The target is a bacterial histidine kinase, possibly just one domain of it.

Target sequence: MFNVEMYTGSREENYELVKKQLQALLHDEKNQIANLSNTTALLNQFLDRINWVGFYLLDTNGELVLGPFQGLPACVRIPLGKGVCGTSALKKETLRVEDVHQFPGHIACDAASQSEIVIPLTKDGELFGVLDIDSPEKNRFDALDQQKLEEITAILMEHIL

Starting binder sequence: QSPLEREVEALERALEALERRLEELKRSSSGGAEEAAREVRSAIVIVEILLPKAKQKLARENQ

Co-folded model of the target and the binder:
């Protein structure tokens, strides 16, 4: 059921299947942690050539705190405006970084990471957190990945808030 | 029969029909069979997520 053998279409077709899988996982489930956890698990099994996928969630102190994830242990807290995650959160913009070592102020939570995409989770202009995905390859994420991952986070946001 | 019992039965029937359709398409050499099989596999994947969720919900209602 959840294995890569089911993703036999084009990249776009496979992303559309992932969106349907996500909608089914989220269906009639109200628990935020469960929904975030299943989202990371789904993305982790779908996306090749990544080493980390997870959430950082805005806390009451105004900083990002580690949420559900797949991968090696990571930084627990990231101030807004710091690193790729903090910058994406502050700007409320997706950041797609071809080479993390050339990103000013990069926070190296995992030394294996070479490229990264961070997508802010917002509702009505208010920041909830970010989705963060790392790859051990440079330039892993392209415009299609960004478009589809933004669509996936939009689906998720309809169910967690 | 309750609405949730009907949902579980409908999902079970849909899964059986989709699995039969997939086997037919796997044996076919006609043009478009591969794309049709991917569409049927997609539907199977979705039902296979929904069915155990519905069954678990039904089991909890009967407790």
């Amino acid at each position: 059921m959840f294995n890569v053998e089911m993703y036999t279409g084009s990249r776009e077709e496979n992303y559309e299947l992932v969106k349907k899988q996500l909608q089914a996982l989220l269906h009639d489930e109200k628990n935020q942690i469960a929904n975030l956890s299943n989202t990371t698990a789904l993305l982790n099994q779908f996306l090749d050539r990544i080493n980390w996928v997870g959430f950082y969630l805005l806390d009451t102190n105004g900083e990002l705190v580690l949420g559900p994830f797949q991968g090696l242990p990571a930084c627990v807290r990231i101030p807004l405006g710091k690193g790729v995650c903090g910058t994406s959160a502050l700007k409320k913009e997706t950041l797609r970084v071809e080479d993390v070592h050339q990103f000013p102020g990069h926070i190296a939570c995992d030394a294996a990471s070479q490229s990264e995409i961070v997508i802010p989770l917002t509702k009505d202009g208010e920041l909830f957190g970010v989705l963060d995905i790392d790859s051990p390859e440079k330039n892993r994420f392209d415009a299609l990945d960004q478009q589809k991952l933004e669509e996936i986070t939009a689906i998720l946001m309809e169910h967690i808030l | 029969q309750s609405p949730l019992e009907r949902e579980v039965e409908a999902l079970e029937r849909a899964l059986e029909a989709l699995e039969r359709r997939l086997e037919e398409l796997k044996r076919s050499s006609s043009g478009g069979a591969e794309e049709a099989a991917r569409e049927v596999r997609s539907a199977i994947v979705i039902v296979e997520i929904l069915l155990p969720k519905a069954k678990q919900k039904l089991a909890r209602e009967n407790q």

All structures and binding effects described here are computed, not measured.

The first mutant is Ser42Asp, in the binder's second helix, where the serine only grazes target Leu17. Computed binding goes up. Aspartate rests more fully against Leu17, so the slightly larger side chain probably fills this spot better. Asp42 is carried forward, and this design becomes the parent, the best so far and the basis for further mutation.

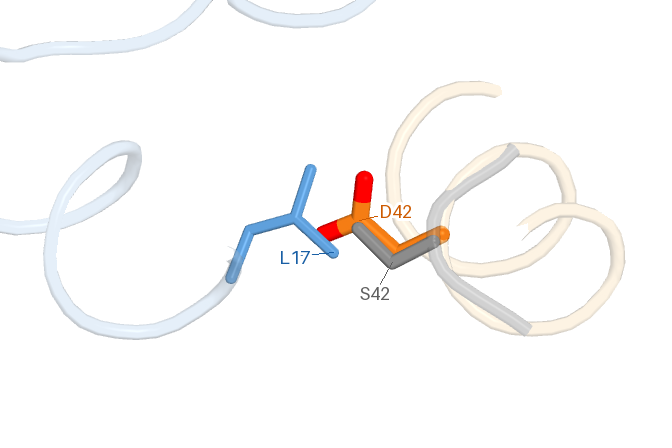
Ser42Asp beside target Leu17, with the old side chain in gray, the new one in orange and target residues in blue. The close-ups each come from a single predicted structure, whose polar contacts are dashed; some don't hold up in repeat predictions, and the text doesn't count them.

One turn along the same helix, Ile46Ala shortens a side chain that lies against target Lys20 and Gln21. The modelled interaction gets much weaker. No reliable bound arrangement emerges, suggesting that this parent depends on the isoleucine's nonpolar bulk to hold its place. Ile46 stays.

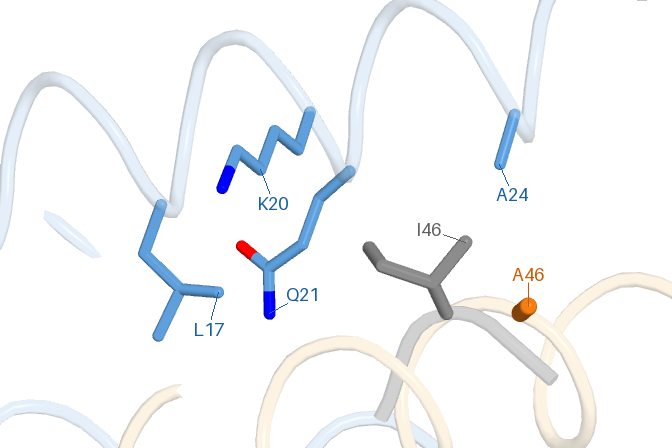
Ile46Ala with target Leu17, Lys20, Gln21 and Ala24.

Asp42Val/Ile46Leu/Leu50Ile changes a stripe of the second helix that meets target Leu17, then Lys20 and Gln21, then Ala24 and His27. The combination is predicted to destabilize the complex severely and is dropped. The binder has no convincing placement. Leucine and isoleucine are equal in size but branch differently, so shape may matter, though the loss of Asp42 could also be responsible.

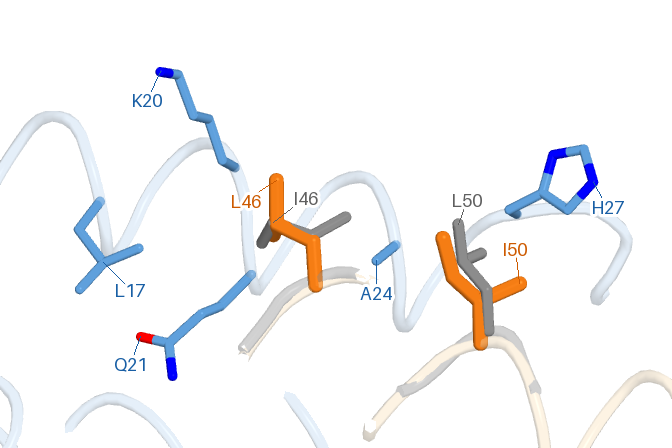
Ile46Leu and Leu50Ile, overlaid on the parent's pose, near target Lys20, Gln21, Ala24 and His27.

In Arg41Phe/Asp42Ser/Lys53Gln, the outgoing arginine brushes target Thr8, the aspartate touches target Leu17, and the lysine hydrogen-bonds to the backbone of target Ala24, Leu25 and His27. Computed binding drops sharply, and the parent stands. The mutant's position on the target is uncertain. Glutamine is shorter than lysine and uncharged, so it may serve that backbone poorly, but its effect cannot be separated from the others.

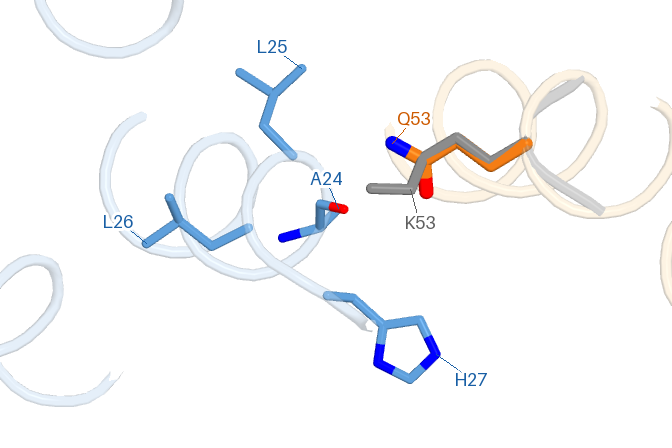
Lys53Gln, superimposed on the parent's pose, with target Ala24, Leu25, Leu26 and His27.

Arg38Leu/Asp42Leu/Glu48Tyr replaces charged residues with largely nonpolar ones. Arg38 forms a salt bridge with target Glu13, Asp42 meets target Leu17, and Glu48 just reaches target Met1. This set is predicted to impair binding greatly and is discarded. No dependable complex is modelled. Leucine cannot pair with the charge of Glu13, which is one plausible cost.

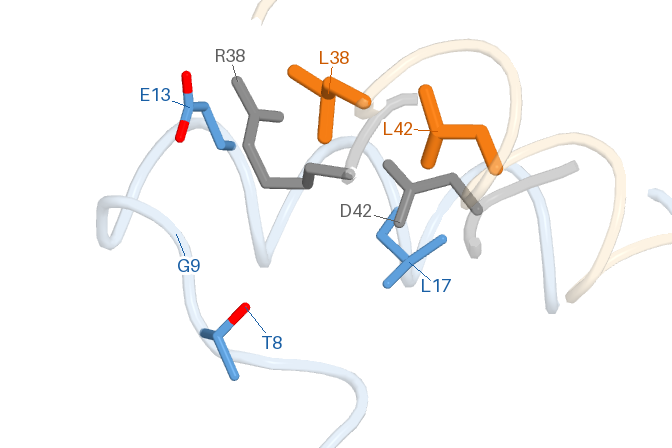
Arg38Leu and Asp42Leu with target Thr8, Gly9, Glu13 and Leu17.

Glu19Gln/Arg38Thr/Ile46Ala/Glu48Lys spans both helices. Glu19, in the first, has no lasting target contact, while Arg38 pairs with target Glu13, Ile46 leans on target Lys20 and Gln21, and Glu48 skims target Met1. The modelled interaction becomes far weaker, so none of these is kept. The docking is again unresolved. Ile46Ala alone had this effect on the same parent, so little can be learned about its companions.

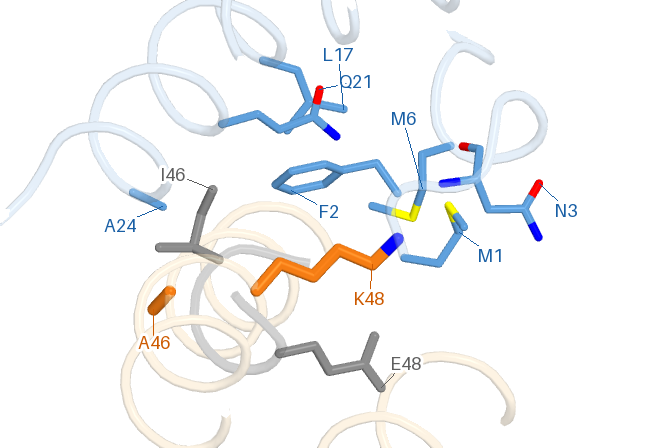
Ile46Ala and Glu48Lys with target residues including Met1, Leu17, Gln21 and Ala24.

Pro52Ser replaces a second-helix proline that makes no persistent contact with the target. Computed binding is essentially unchanged, and the parent keeps its proline. Serine does reach target Met1, and binder Lys53 settles against target Leu25, but binder Glu35 sits near the like-charged target Glu13. These small gains and costs may cancel.

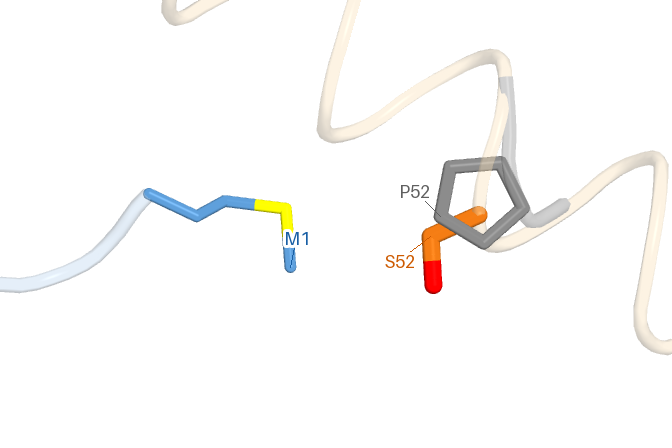
Pro52Ser beside target Met1.

Ala43Asp adds a negative charge at another second-helix position with no regular target contact. The modelled interaction stays about as strong, and the mutation is not adopted. The aspartate finds no steady partner either, which probably explains the lack of effect.

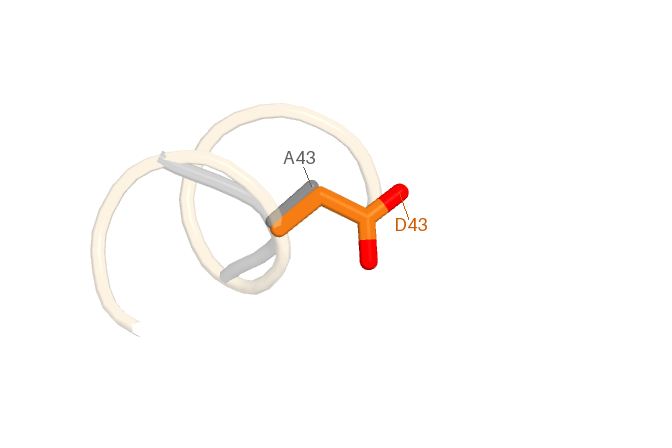
Ala43Asp, with no target residue close enough to be drawn.

Ala43Asp/Ile46Ala combines two mutations already tried separately. In the parent, Ala43 is clear of the target and Ile46 lies against target Lys20 and Gln21. Together they are predicted to stabilize the complex, and this mutant becomes the parent. Asp43 now forms a salt bridge with Lys20, Ala46 lightly touches target Ala24, and binder Val45 gains contact with target Leu17. Removing the isoleucine probably lets Lys20 and the aspartate approach each other, while the new bridge compensates for the lost packing. A mutation that is damaging alone can help in the right company.

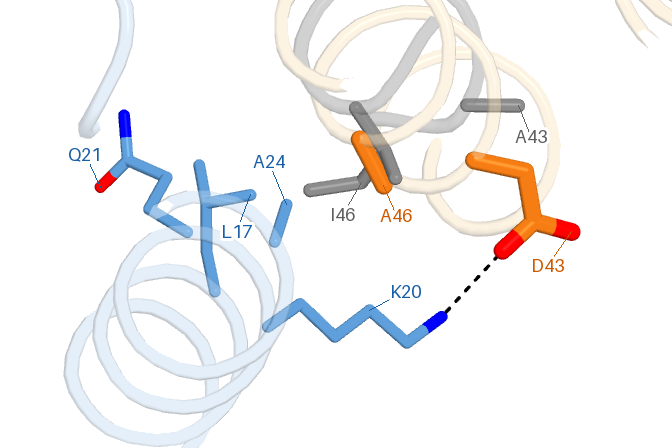
Ile46Ala and Ala43Asp with target Leu17, Lys20, Gln21 and Ala24.

Leu50Phe puts an aromatic ring where the leucine nestles against target Ala24 and His27. Computed binding falls steeply, and Leu50 is retained. The mutant cannot be placed with confidence. The likeliest reading is that a larger, rigid ring does not fit the space that leucine occupies.

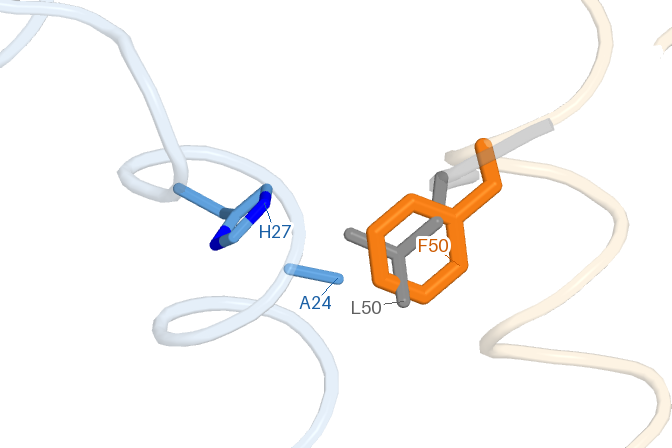
Leu50Phe with target Ala24 and His27.

Arg38Lys keeps the positive charge of a residue that both rests on target Glu13 and forms a salt bridge with it. The swap is predicted to impair binding, so arginine stays. Lysine still touches Glu13, but the bridge is gone. Arginine's longer reach and broad guanidinium group, which can make paired hydrogen bonds to a carboxylate, seem to matter beyond charge alone.

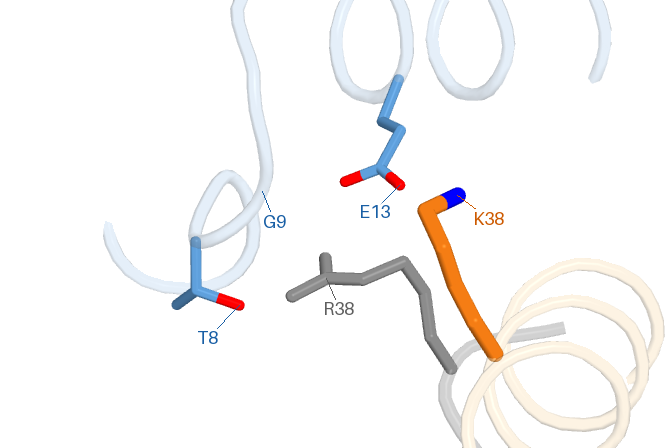
Arg38Lys with target Thr8, Gly9 and Glu13.

Arg38Phe/Asp42Trp places aromatic rings at the residue paired with target Glu13 and the one touching target Leu17. The modelled interaction gets much weaker, and the parent is unchanged. Phe38 contacts target Gly9 and Glu13, and Trp42 spreads across target Glu13, Glu16 and Leu17, but the salt bridge disappears. Covering acidic residues without offering them a charged partner is probably costly, however broad the contact.

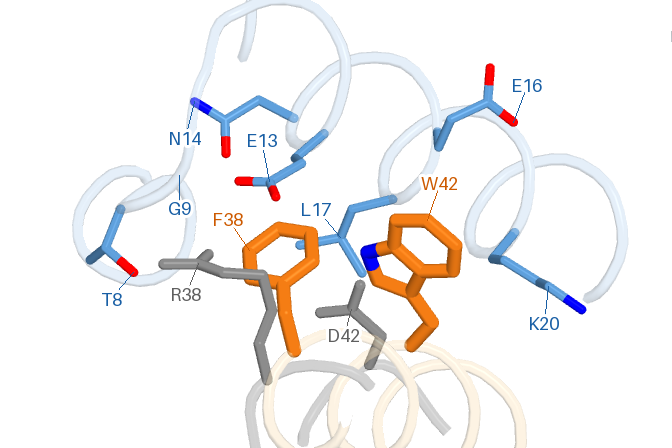
Arg38Phe and Asp42Trp with target residues including Gly9, Glu13, Glu16 and Leu17.

Asp43Met/Val45Leu/Ala46Leu adds nonpolar bulk to the middle of the second helix. Asp43 pairs with target Lys20, Val45 sits on target Leu17 and Gln21, and Ala46 grazes target Ala24. The mutant is predicted to destabilize the complex greatly and is set aside. Met43 makes no lasting contact, Leu45 meets target Met6 instead, and Leu46 lies on Leu17, Lys20 and Gln21. The binder shifts: its Arg41 gains a hydrogen bond to target Thr8, but its Arg38, Ile49 and Leu50 lose packing with target Glu13, Phe2 and Ala24, respectively. Central crowding and the lost salt bridge may both contribute.

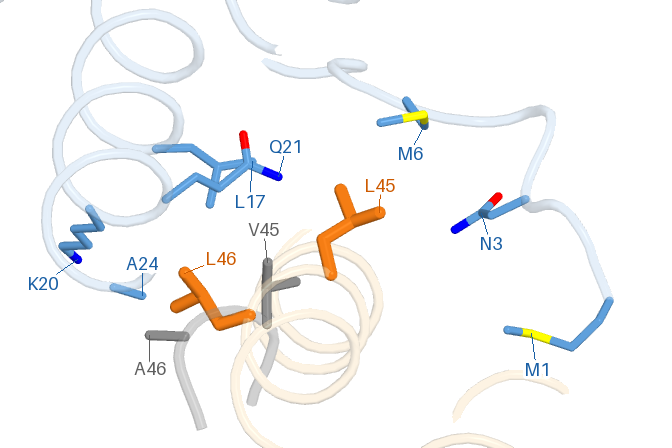
Val45Leu and Ala46Leu with target residues including Met6, Leu17, Lys20 and Gln21.

Glu16Ser/Val40Ala trims one residue in each binder helix, neither in steady contact with the target. Computed binding holds roughly level, and the parent remains. The replacements also stay clear of the target, consistent with these positions contributing little to the interface.

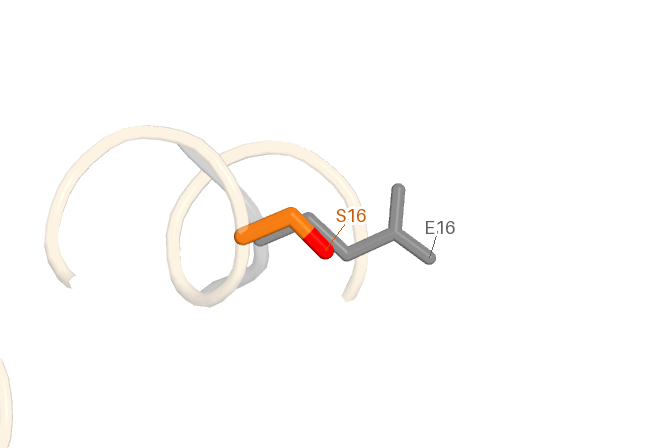
Glu16Ser in the binder, with no target residue near enough to be shown.

In Glu34Lys/Val45Thr/Pro52Ser, only the valine starts with regular contacts, to target Leu17 and Gln21. The modelled interaction gets stronger, and all three mutations are carried forward. Thr45 keeps those neighbors and adds target Met6, Ser52 reaches target Met1, and Lys34 stays out of contact. Binder Lys53 gains packing with target Leu25, while binder Lys57 loses a hydrogen bond to the backbone of target Asp28. Threonine offers valine's shape plus a hydroxyl, which may suit this partly polar patch. Pro52Ser was neutral on an earlier parent, but no mutation is isolated here.

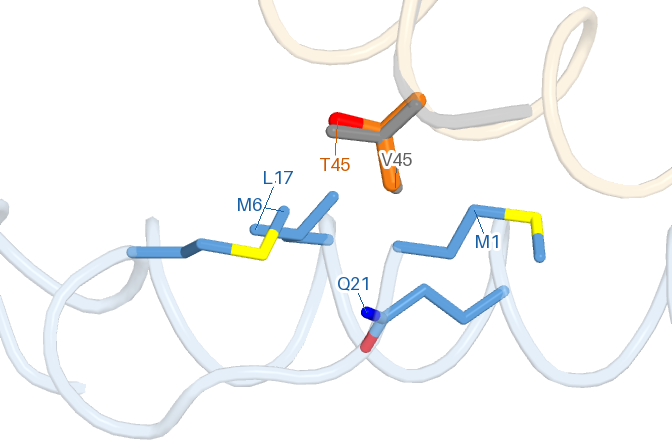
Val45Thr with target Met1, Met6, Leu17 and Gln21.

Asp42Glu/Glu48Asp/Ile49Ser lengthens one acid, shortens another and makes a nonpolar residue small and polar. In this parent Asp42 touches target Leu17 and Lys20, Glu48 touches target Met1, and Ile49 is tucked among target Met1, Phe2, Gln21, Ala24 and Leu25. Computed binding goes down a long way, and the mutant is dropped. It has no trustworthy bound pose. Losing Ile49 is the leading suspect, since serine cannot fill that mostly hydrophobic site, but the acid swaps may contribute.

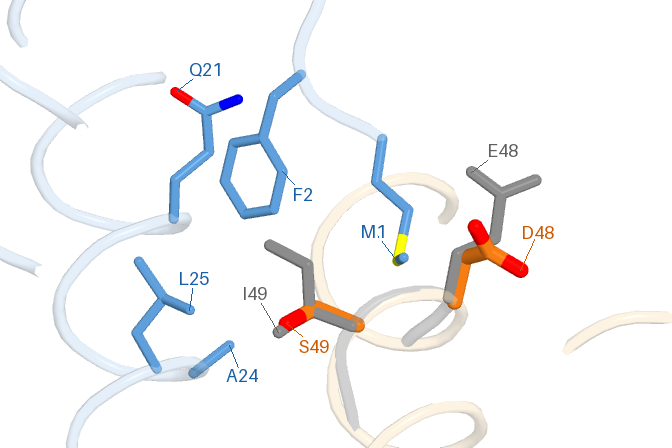
Ile49Ser and Glu48Asp, overlaid on the parent's pose, with target Met1, Phe2, Gln21, Ala24 and Leu25.

Ala10Lys/Leu11Trp/Glu16Ser/Glu48Lys alters three first-helix residues that have no consistent target contact, along with the glutamate resting on target Met1. The set is predicted to improve binding and becomes the new parent. Lys48 still rests on Met1 and the others remain off the interface, so the contacts do not explain the gain. A more positive binder may suit this acidic target, or the first helix may support the second differently.

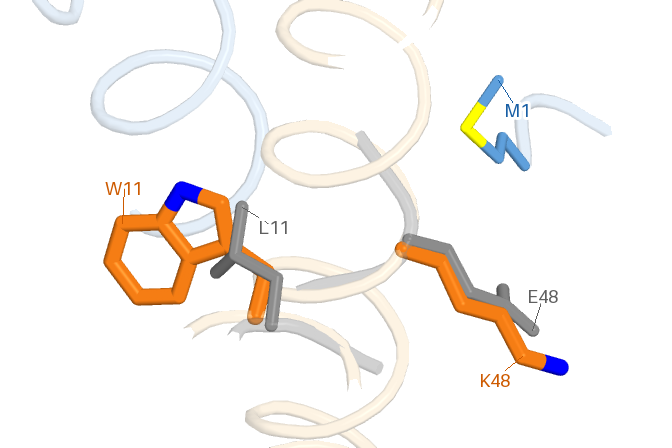
Glu48Lys and Leu11Trp, with target Met1.

Asp42Asn/Lys48Phe/Ser52Thr/Lys53Glu changes the residue against target Leu17 and Lys20, two residues against target Met1, and the lysine that touches target Leu25 and hydrogen-bonds to the backbone of target Ala24, Leu25 and His27. This is predicted to impair binding severely, and the parent is kept. No well-defined complex results. Backbone carbonyls at the end of a helix favor a positive hydrogen-bond donor, so glutamate at 53 is a likely mismatch, although the other mutations may share the blame.

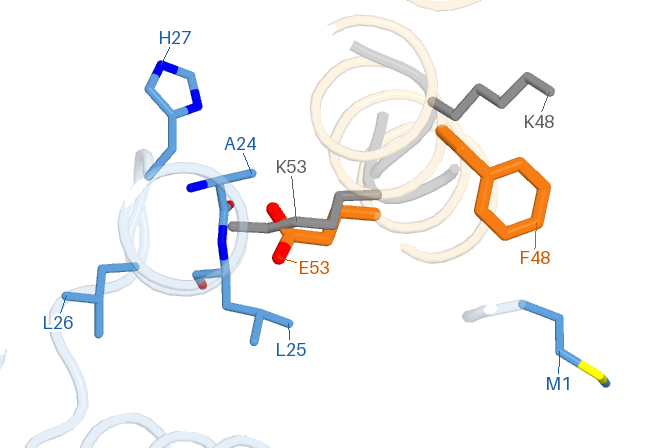
Lys53Glu and Lys48Phe with target Met1, Ala24, Leu25, Leu26 and His27.

Leu4Thr/Asp42Ser/Thr45Val/Ala46Val changes a first-helix residue with no steady target contact and three at the center of the interface. Asp42 meets target Leu17 and Lys20, Thr45 meets target Met6, Leu17 and Gln21, and Ala46 brushes target Lys20 and Ala24. The modelled interaction weakens greatly, and the mutant is not kept. Ser42 loses Lys20, Val45 loses Leu17, and Val46 presses on Lys20, whose salt bridge with binder Asp43 disappears. Binder Arg38 trades its packing on target Glu13 for target Gly9, and binder Ser52 leaves target Met1. Valine at 46 may obstruct the bridge, as isoleucine seemed to, though it is not tested alone.

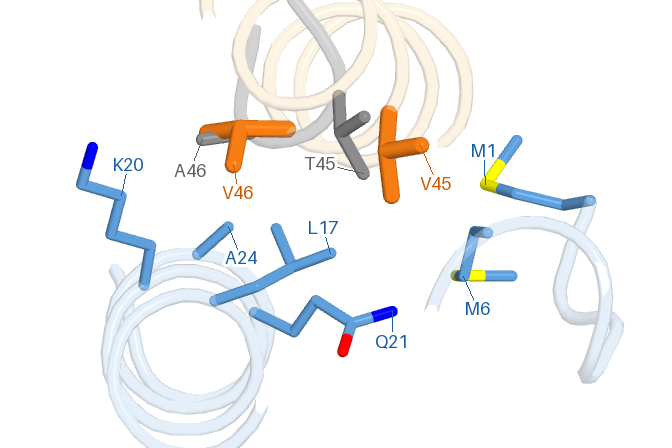
Thr45Val and Ala46Val with target Met1, Met6, Leu17, Lys20, Gln21 and Ala24.

The best design overall is the one produced by Ala10Lys/Leu11Trp/Glu16Ser/Glu48Lys, which also inherits Glu34Lys/Ser42Asp/Ala43Asp/Val45Thr/Ile46Ala/Pro52Ser. Its computed binding is far above that of the starting design, and its interface is modelled with confidence.

Final binder sequence: QSPLEREVEKWERALSALERRLEELKRSSSGGAKEAAREVRDDITAVKILLSKAKQKLARENQ

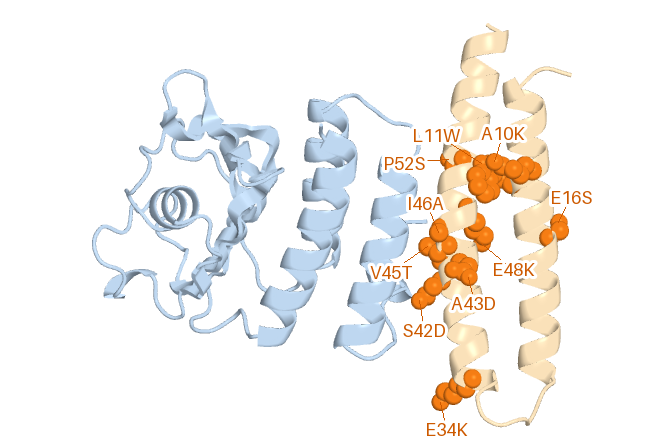
The final complex, with the target in pale blue, the binder in pale orange and side chains that differ from the start as orange spheres.

Against this target, the predictions favor an interface carried by the binder's second helix, with nonpolar packing flanked by well-matched charges. Binder Ile49 fills the site around target Met1, Phe2, Gln21, Ala24 and Leu25, and binder Leu50 fits against target Ala24 and His27. At one end, position 38 does best with arginine for target Glu13. At the other, binder Lys53 hydrogen-bonds to the backbone of target Ala24, Leu25 and His27, and binder Lys57 pairs with target Asp28, though Lys57 is never varied.

In between, the predictions favor compact side chains: Asp42 against target Leu17 and Lys20, Thr45 against target Met6, Leu17 and Gln21, and Asp43 together with Ala46 for a salt bridge to Lys20. Binder Lys48 and Ser52 border target Met1, with less evidence that those exact residues are needed.

The clearest things to avoid, by these predictions, are phenylalanine at 50, lysine in place of Arg38, and alanine at 46 without Asp43. Evidence from combined mutations also argues against aromatic rings at 38 and 42, bulk at 45 and 46 once the Lys20 bridge has formed, a small polar residue at 49, and removing the positive charge at 53.